Sequence variants of a minibinder against UPF0102 protein ABO_0585

Our target is UPF0102 protein ABO_0585, from Oceanospirillales: MPLLRSKKNTGRDAEKRAAKWLTGQGLSIVERNFHCRQGEIDLILLDQETLVFTEVRWRKHQSYGGALASVDQHKQRRLINAAQHFLARHPEHHHRPCRFDVLGMEPDSQQAVLYQWIQNAFYSE

Our starting design is a helical minibinder of 66 residues: DLEEKIRLGEELLRKLAAEFDRIVRAARGEIPKSREELKKDVADFRFRFKVFLKWLGRLLEEIRRA

A model of the two together, with the target as the first chain:
């Protein structure tokens, strides 16, 4: 079975790149690909004491409005709901400030990726 | 076990109360914060406090049954 296809161009490859890039920025991974009935969260990280719920957006071409424009209000609400369910299962994190980030990823060339990291992209309300 | 949950609940309640105090002090102008920073802090606190209250409710039910 060829494993190479699952490693090259899947959504998991984009998530792995995002996780590596964000840890290179000083964040640490708490959980990847959290799922619940109400939604999903691509990456959950710590930025010092702050719990960061991150949506990863892979785009083949630069689009007007950037990565934030691609996360509409319905997606934002689903992310917020999923974050609530994550916290419900992890009371050890209830004391931490939380924020919602968006990481946009676009190919610049065959081997380069452009990153657009939008911290505090939206509020939990 | 139940005792460990109780200790965690006590700790979380204390930490959340201190955070509420900081929000109130900022709202009163006793701590410098911009209007946007304060709105963010309030939204974040409400979000987490709602989750905490559900958790605490379950803990209190466990205590009642014990």
């Amino acid at each position: 079975m060829p494993l190479l296809r699952s490693k090259k161009n899947t959504g998991r490859d984009a998530e792995k790149r995002a996780a590596k890039w964000l840890t290179g920025q000083g964040l640490s991974i708490v959980e990847r690909n959290f799922h619940c009935r109400q939604g999903e969260i691509d990456l959950i990280l710590l930025d010092q004491e702050t719990l960061v719920f991150t949506e990863v957006r892979w785009r083949k071409h630069q689009s007007y409005g950037g990565a934030l424009a691609s996360v509409d209000q319905h997606k934002q609400r689903r992310l917020i709901n999923a974050a609530q369910h994550f916290l419900a299962r992890h009371p050890e994190h209830h004391h931490r400030p939380c924020r919602f980030d968006v990481l946009g990823m676009e190919p610049d060339s065959q081997q380069a990726v452009l990153y657009q990291w939008i911290q505090n992209a939206f509020y939990s309300e | 076990d139940l005792e460990e949950k109780i200790r965690l609940g006590e700790e979380l309640l204390r930490k959340l109360a201190a955070e509420f105090d900081r929000i109130v002090r900022a709202a009163r102008g006793e701590i410098p914060k911009s209007r946007e920073e304060l709105k963010k802090d309030v939204a974040d606190f409400r979000f987490r406090f709602k989750v905490f209250l559900k958790w605490l409710g379950r803990l209190l039910e466990e205590i009642r049954r014990a």

The site on the target includes Q84, L87, A88, P91, E92 and H94 in helical structure, C98 and F100 on a strand, and H95, R96, N120, Y123, S124 and E125 in loops. All the interfaces here are modelled, and the effects on binding are predicted from those models, not measured. Each trial mutates the best binder so far, which we call the template.

Trial 1. We begin with A43H and V51Y, both in the binder's second helix, and predicted affinity falls. Neither the starting design nor this variant can be placed reliably on the target, so we have no contacts to explain the result.

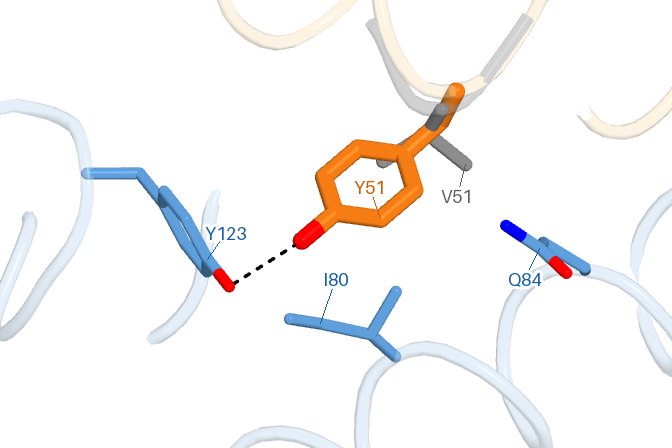
V51Y is shown with the old binder laid onto the new pose, the old side chain in gray, the new one in orange, and target I80, Q84 and Y123 in blue. Each close-up shows one of several predicted models, with close polar atoms joined by dashes; the discussion ignores those that don't recur across predictions.

Trial 2. With E19V in the first helix and R48E in the second, predicted affinity falls. One mutation removes a negative charge and the other reverses a positive one, but the binding geometry is too uncertain to say which matters.

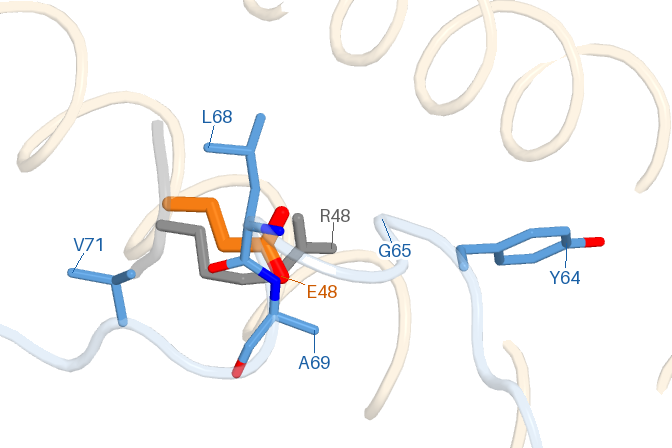
R48E appears with target Y64, L68 and V71, the old binder overlaid on the new pose.

Trial 3. Pairing F47I with F52Y also lowers predicted affinity. On the second helix, one ring gives way to a branched side chain and another gains a hydroxyl. We still have no dependable interface to interpret.

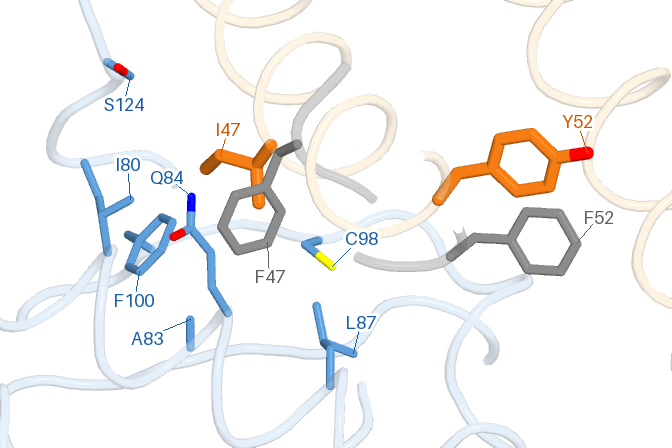
F47I and F52Y are shown with target Q84, L87, C98 and F100.

Trial 4. Next come D44F and V51T, and predicted affinity drops. The second helix becomes more hydrophobic at 44 and more polar at 51, yet the binder's placement remains unresolved.

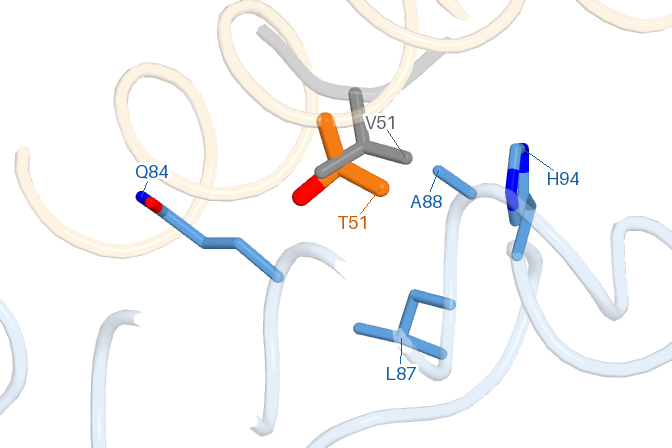
V51T is drawn beside target Q84, L87, A88 and H94.

Trial 5. E19F together with F47I brings a fall in predicted affinity. Isoleucine at 47 has now appeared in two unfavorable pairs, although neither isolates it or offers trustworthy contacts.

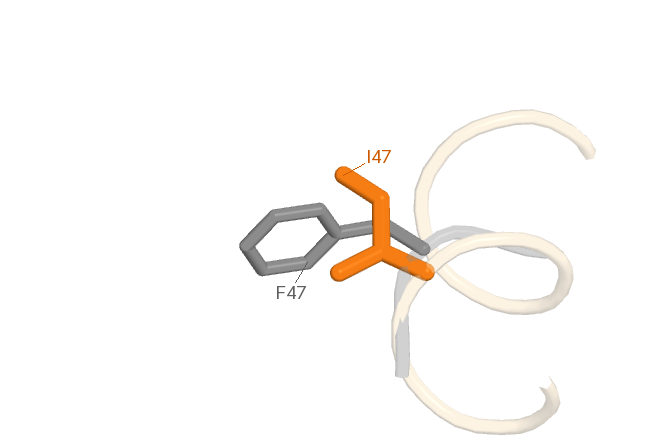
F47I is shown with the old binder superposed on the new pose and no target residue near enough to draw.

Trial 6. When V51Y is combined with R58I, farther along the second helix, predicted affinity falls. The model again leaves the binding mode in doubt, and the starting design remains our template.

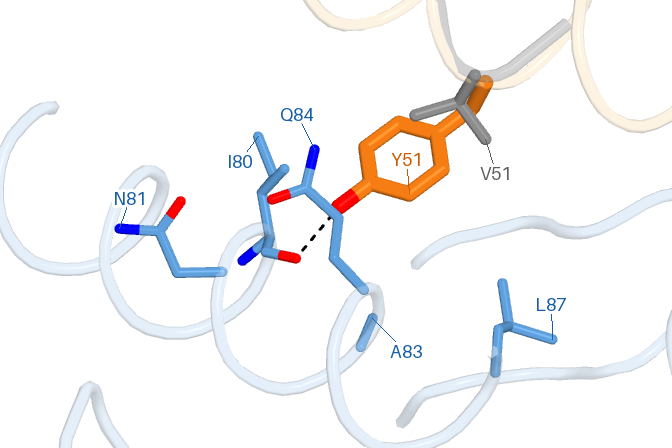
V51Y appears with target I80, Q84 and L87, the old binder laid over the new pose.

Trial 7. Now take D44S and F47M, both in the second helix: predicted affinity rises sharply. For the first time the binder has a well-defined position. Its S44 hydrogen-bonds to the backbone of target C98, while its M47 rests against target Q84, C98, F100 and S124. Flexible methionine may fit among these residues more easily than a rigid ring or a branched isoleucine, and a small, neutral hydroxyl is a natural partner for exposed backbone. The credit belongs to the pair, and both mutations enter the template.

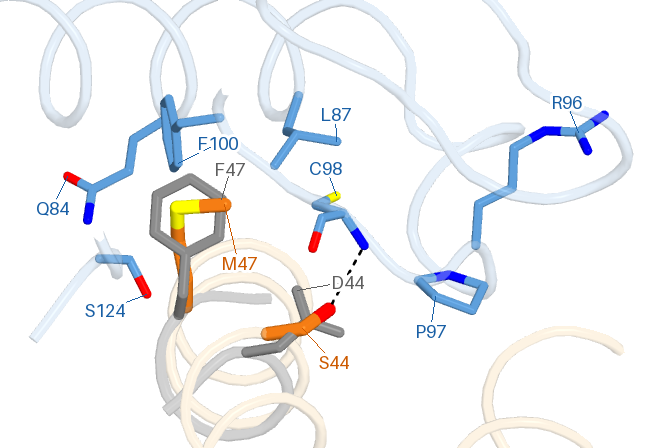
F47M and D44S are shown among target Q84, C98, F100 and S124.

Trial 8. On this template, L12Y and A43G send predicted affinity steeply down. Beforehand, L12 on the binder's first helix lies against target P91, H94 and H95. Binder A43 touches target Y123 and uses its backbone to hydrogen-bond to target S124. Afterward, the interface is no longer well defined. Tyrosine may fit poorly in leucine's place, and glycine may loosen the helix, but we cannot separate the two.

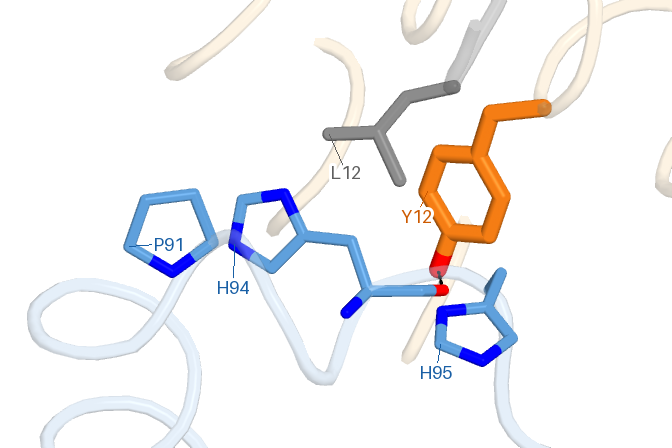
L12Y is drawn with target P91, H94 and H95.

Trial 9. At the same positions we try L12S and A43N, and predicted affinity falls a long way. The binder again loses its clear placement. Serine offers much less nonpolar surface to the target's proline and histidines, and asparagine favors a helix less than alanine does. Either could contribute.

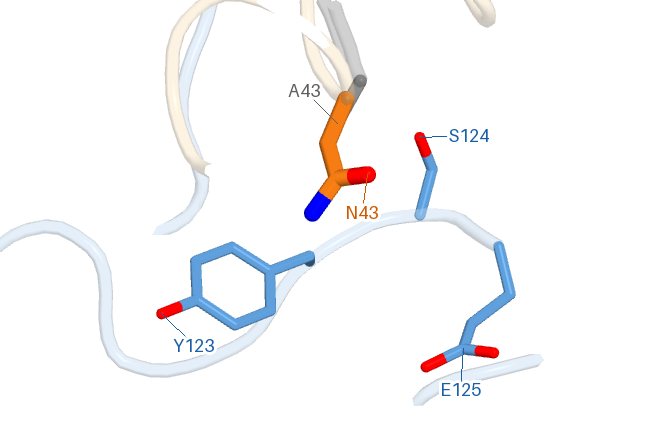
A43N appears beside target Y123, S124 and E125.

Trial 10. L8M with A43Q produces a large fall in predicted affinity. In the template, L8 on the first helix leans on target P91, whereas the variant gives us no reliable contacts. Leucine to methionine is usually a mild exchange, so suspicion turns to position 43, though it is never mutated alone.

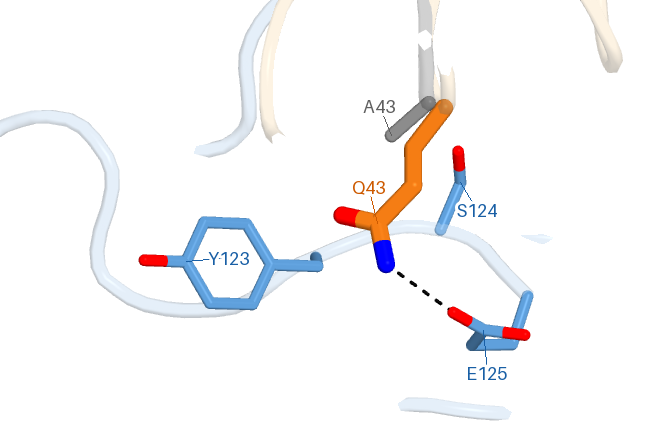
A43Q is shown with target Y123, S124 and E125.

Trial 11. For V42I and S44D, predicted affinity goes down. Binder position 42 makes no consistent target contact with either side chain. Binder D44 keeps the hydrogen bond to the backbone of target C98 and even adds packing there, so the contacts alone do not explain the loss. One possibility is the cost of drawing a charged group partly out of water. Notice that this variant has a defined interface despite carrying aspartate, which hints that M47 helps to seat the binder.

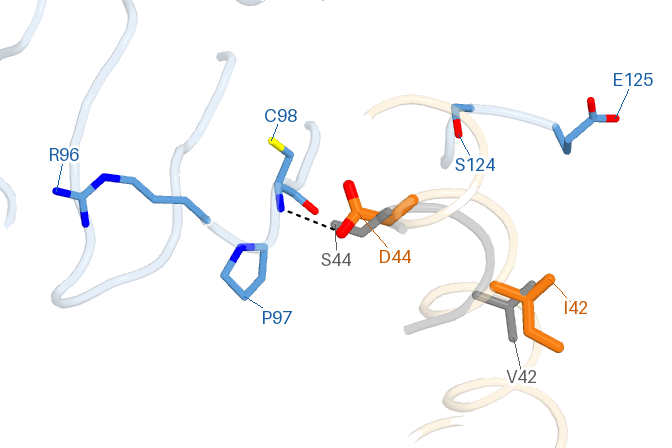
S44D and V42I are drawn with target R96, P97, C98 and S124.

Trial 12. We combine M47F with V51Y, and predicted affinity drops sharply. In the template, M47 reaches the target's strand, and V51, one helical turn away, nestles among target Q84, L87, A88 and H94. With rings at both positions, the binder can no longer be placed with confidence. Crowding is a reasonable inference, though either mutation could be responsible.

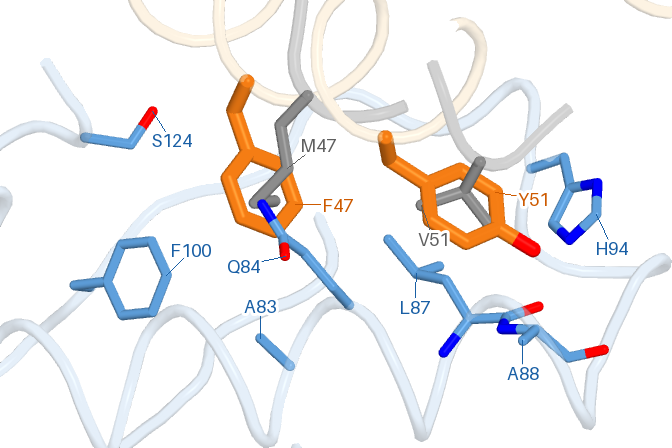
M47F and V51Y appear among target Q84, L87, A88, H94 and F100.

Trial 13. With L16F in the first helix and K39R in the second, predicted affinity rises. Binder L16 only grazes target H94 and H95, whereas F16 packs against H94. Binder K39 has no lasting partner on the target, whereas R39 lies against target Y123. Phenylalanine's ring and arginine's flat guanidinium group both suit aromatic neighbors, so either may help. Binder L12 gives up its contact with target P91 along the way. We carry both mutations forward in the template.

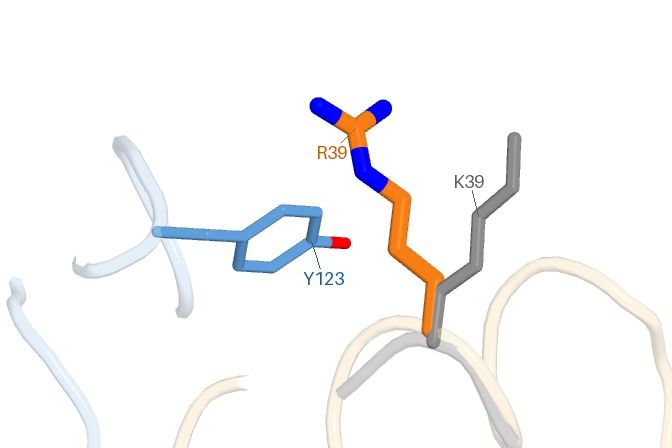
K39R is shown beside target Y123.

Trial 14. Introducing L12H and K40H lowers predicted affinity. Binder H12 gains a hydrogen bond to the backbone of target P91 and still touches target H95, but it loses leucine's contact with target H94. On the second helix, both K40 and H40 meet target N120 and Y123. The new bond may not repay the lost nonpolar packing, or lysine's charge may matter.

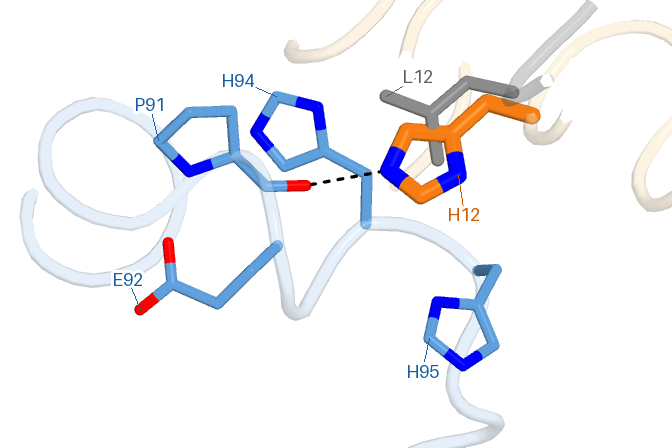
L12H is drawn with target P91, E92, H94 and H95.

Trial 15. After K15Y and E36V, predicted affinity falls. On the first helix, Y15 preserves lysine's packing against target H95 and adds a hydrogen bond to that residue's backbone. On the second, E36 both packs against target Y123 and hydrogen-bonds to it, while the short, nonpolar V36 scarcely reaches it. That loss plausibly outweighs anything gained at 15.

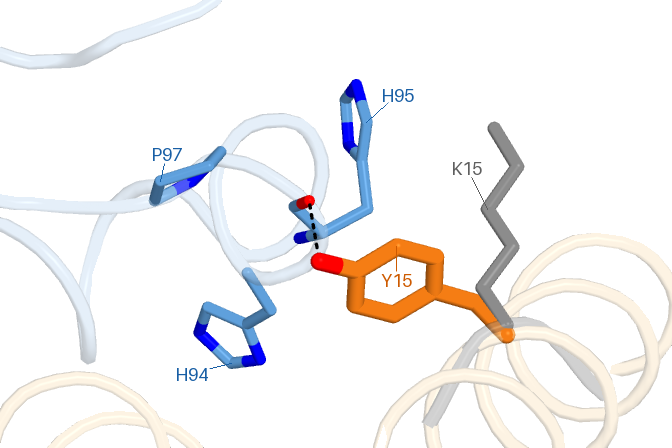
K15Y appears with target H94, H95 and P97.

Trial 16. Here the mutations are L8Y and A43Y, and predicted affinity falls steeply. Binder Y8 extends leucine's packing on target P91 to target E92 and hydrogen-bonds to the backbone of both. Binder Y43 retains alanine's backbone hydrogen bond to target S124 and adds packing against target Y123, S124 and E125. These added contacts do not account for the fall. Perhaps accommodating the large rings strains the rest of the interface.

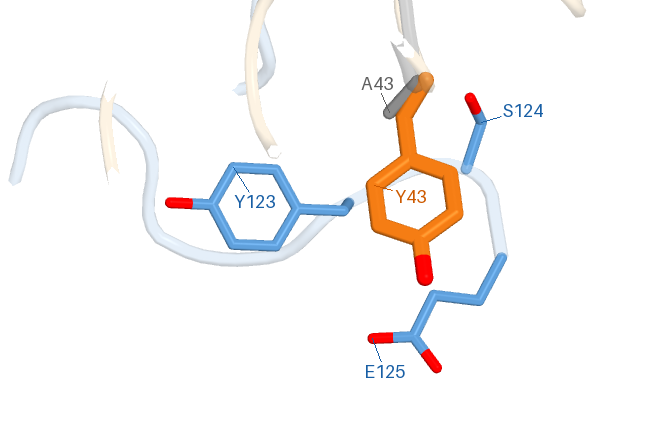
A43Y is shown against target Y123, S124 and E125.

The best design overall is therefore the template from trial 13, carrying L16F, K39R, D44S and F47M. Its predicted affinity is far above that of the starting design, and its interface is modelled with confidence.

Here is its sequence: DLEEKIRLGEELLRKFAAEFDRIVRAARGEIPKSREELRKDVASFRMRFKVFLKWLGRLLEEIRRA

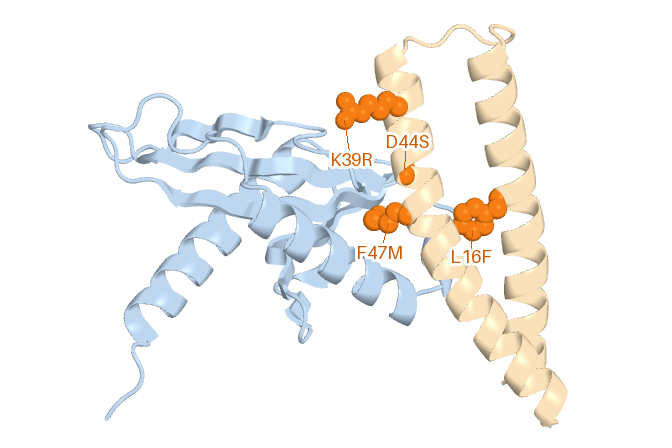
The whole final complex shows the target in pale blue and the binder in pale orange, with the side chains changed by L16F, K39R, D44S and F47M as orange spheres.

So what does this target want from a binder? At the center, the predictions favor a small, neutral hydrogen-bonding side chain at 44 for the backbone of target C98, together with a flexible hydrophobic one at 47 beside target F100. A compact, nonpolar valine at 51 faces the target's helix. Binder R48 hydrogen-bonds to the backbone of target H94 and R96, and binder F52 and W55 set their rings against target H94, although no trial isolates these roles.

On one flank, the favored design covers target P91, H94 and H95 with leucines at 8 and 12, a lysine at 15 and an aromatic ring at 16. On the other, it surrounds target Y123 with the long, charged side chains of binder E36, R39 and K40, and keeps a small, helix-forming alanine at 43 next to target S124.

Bearing in mind that every mutation comes in a pair, the predictions argue against replacing A43, putting rings at 47 and 51, making 12 more polar, returning aspartate to 44, or giving up the hydrogen bond from E36. They also caution against choosing a side chain just because it adds contacts, since predicted affinity can fall even as the interface grows.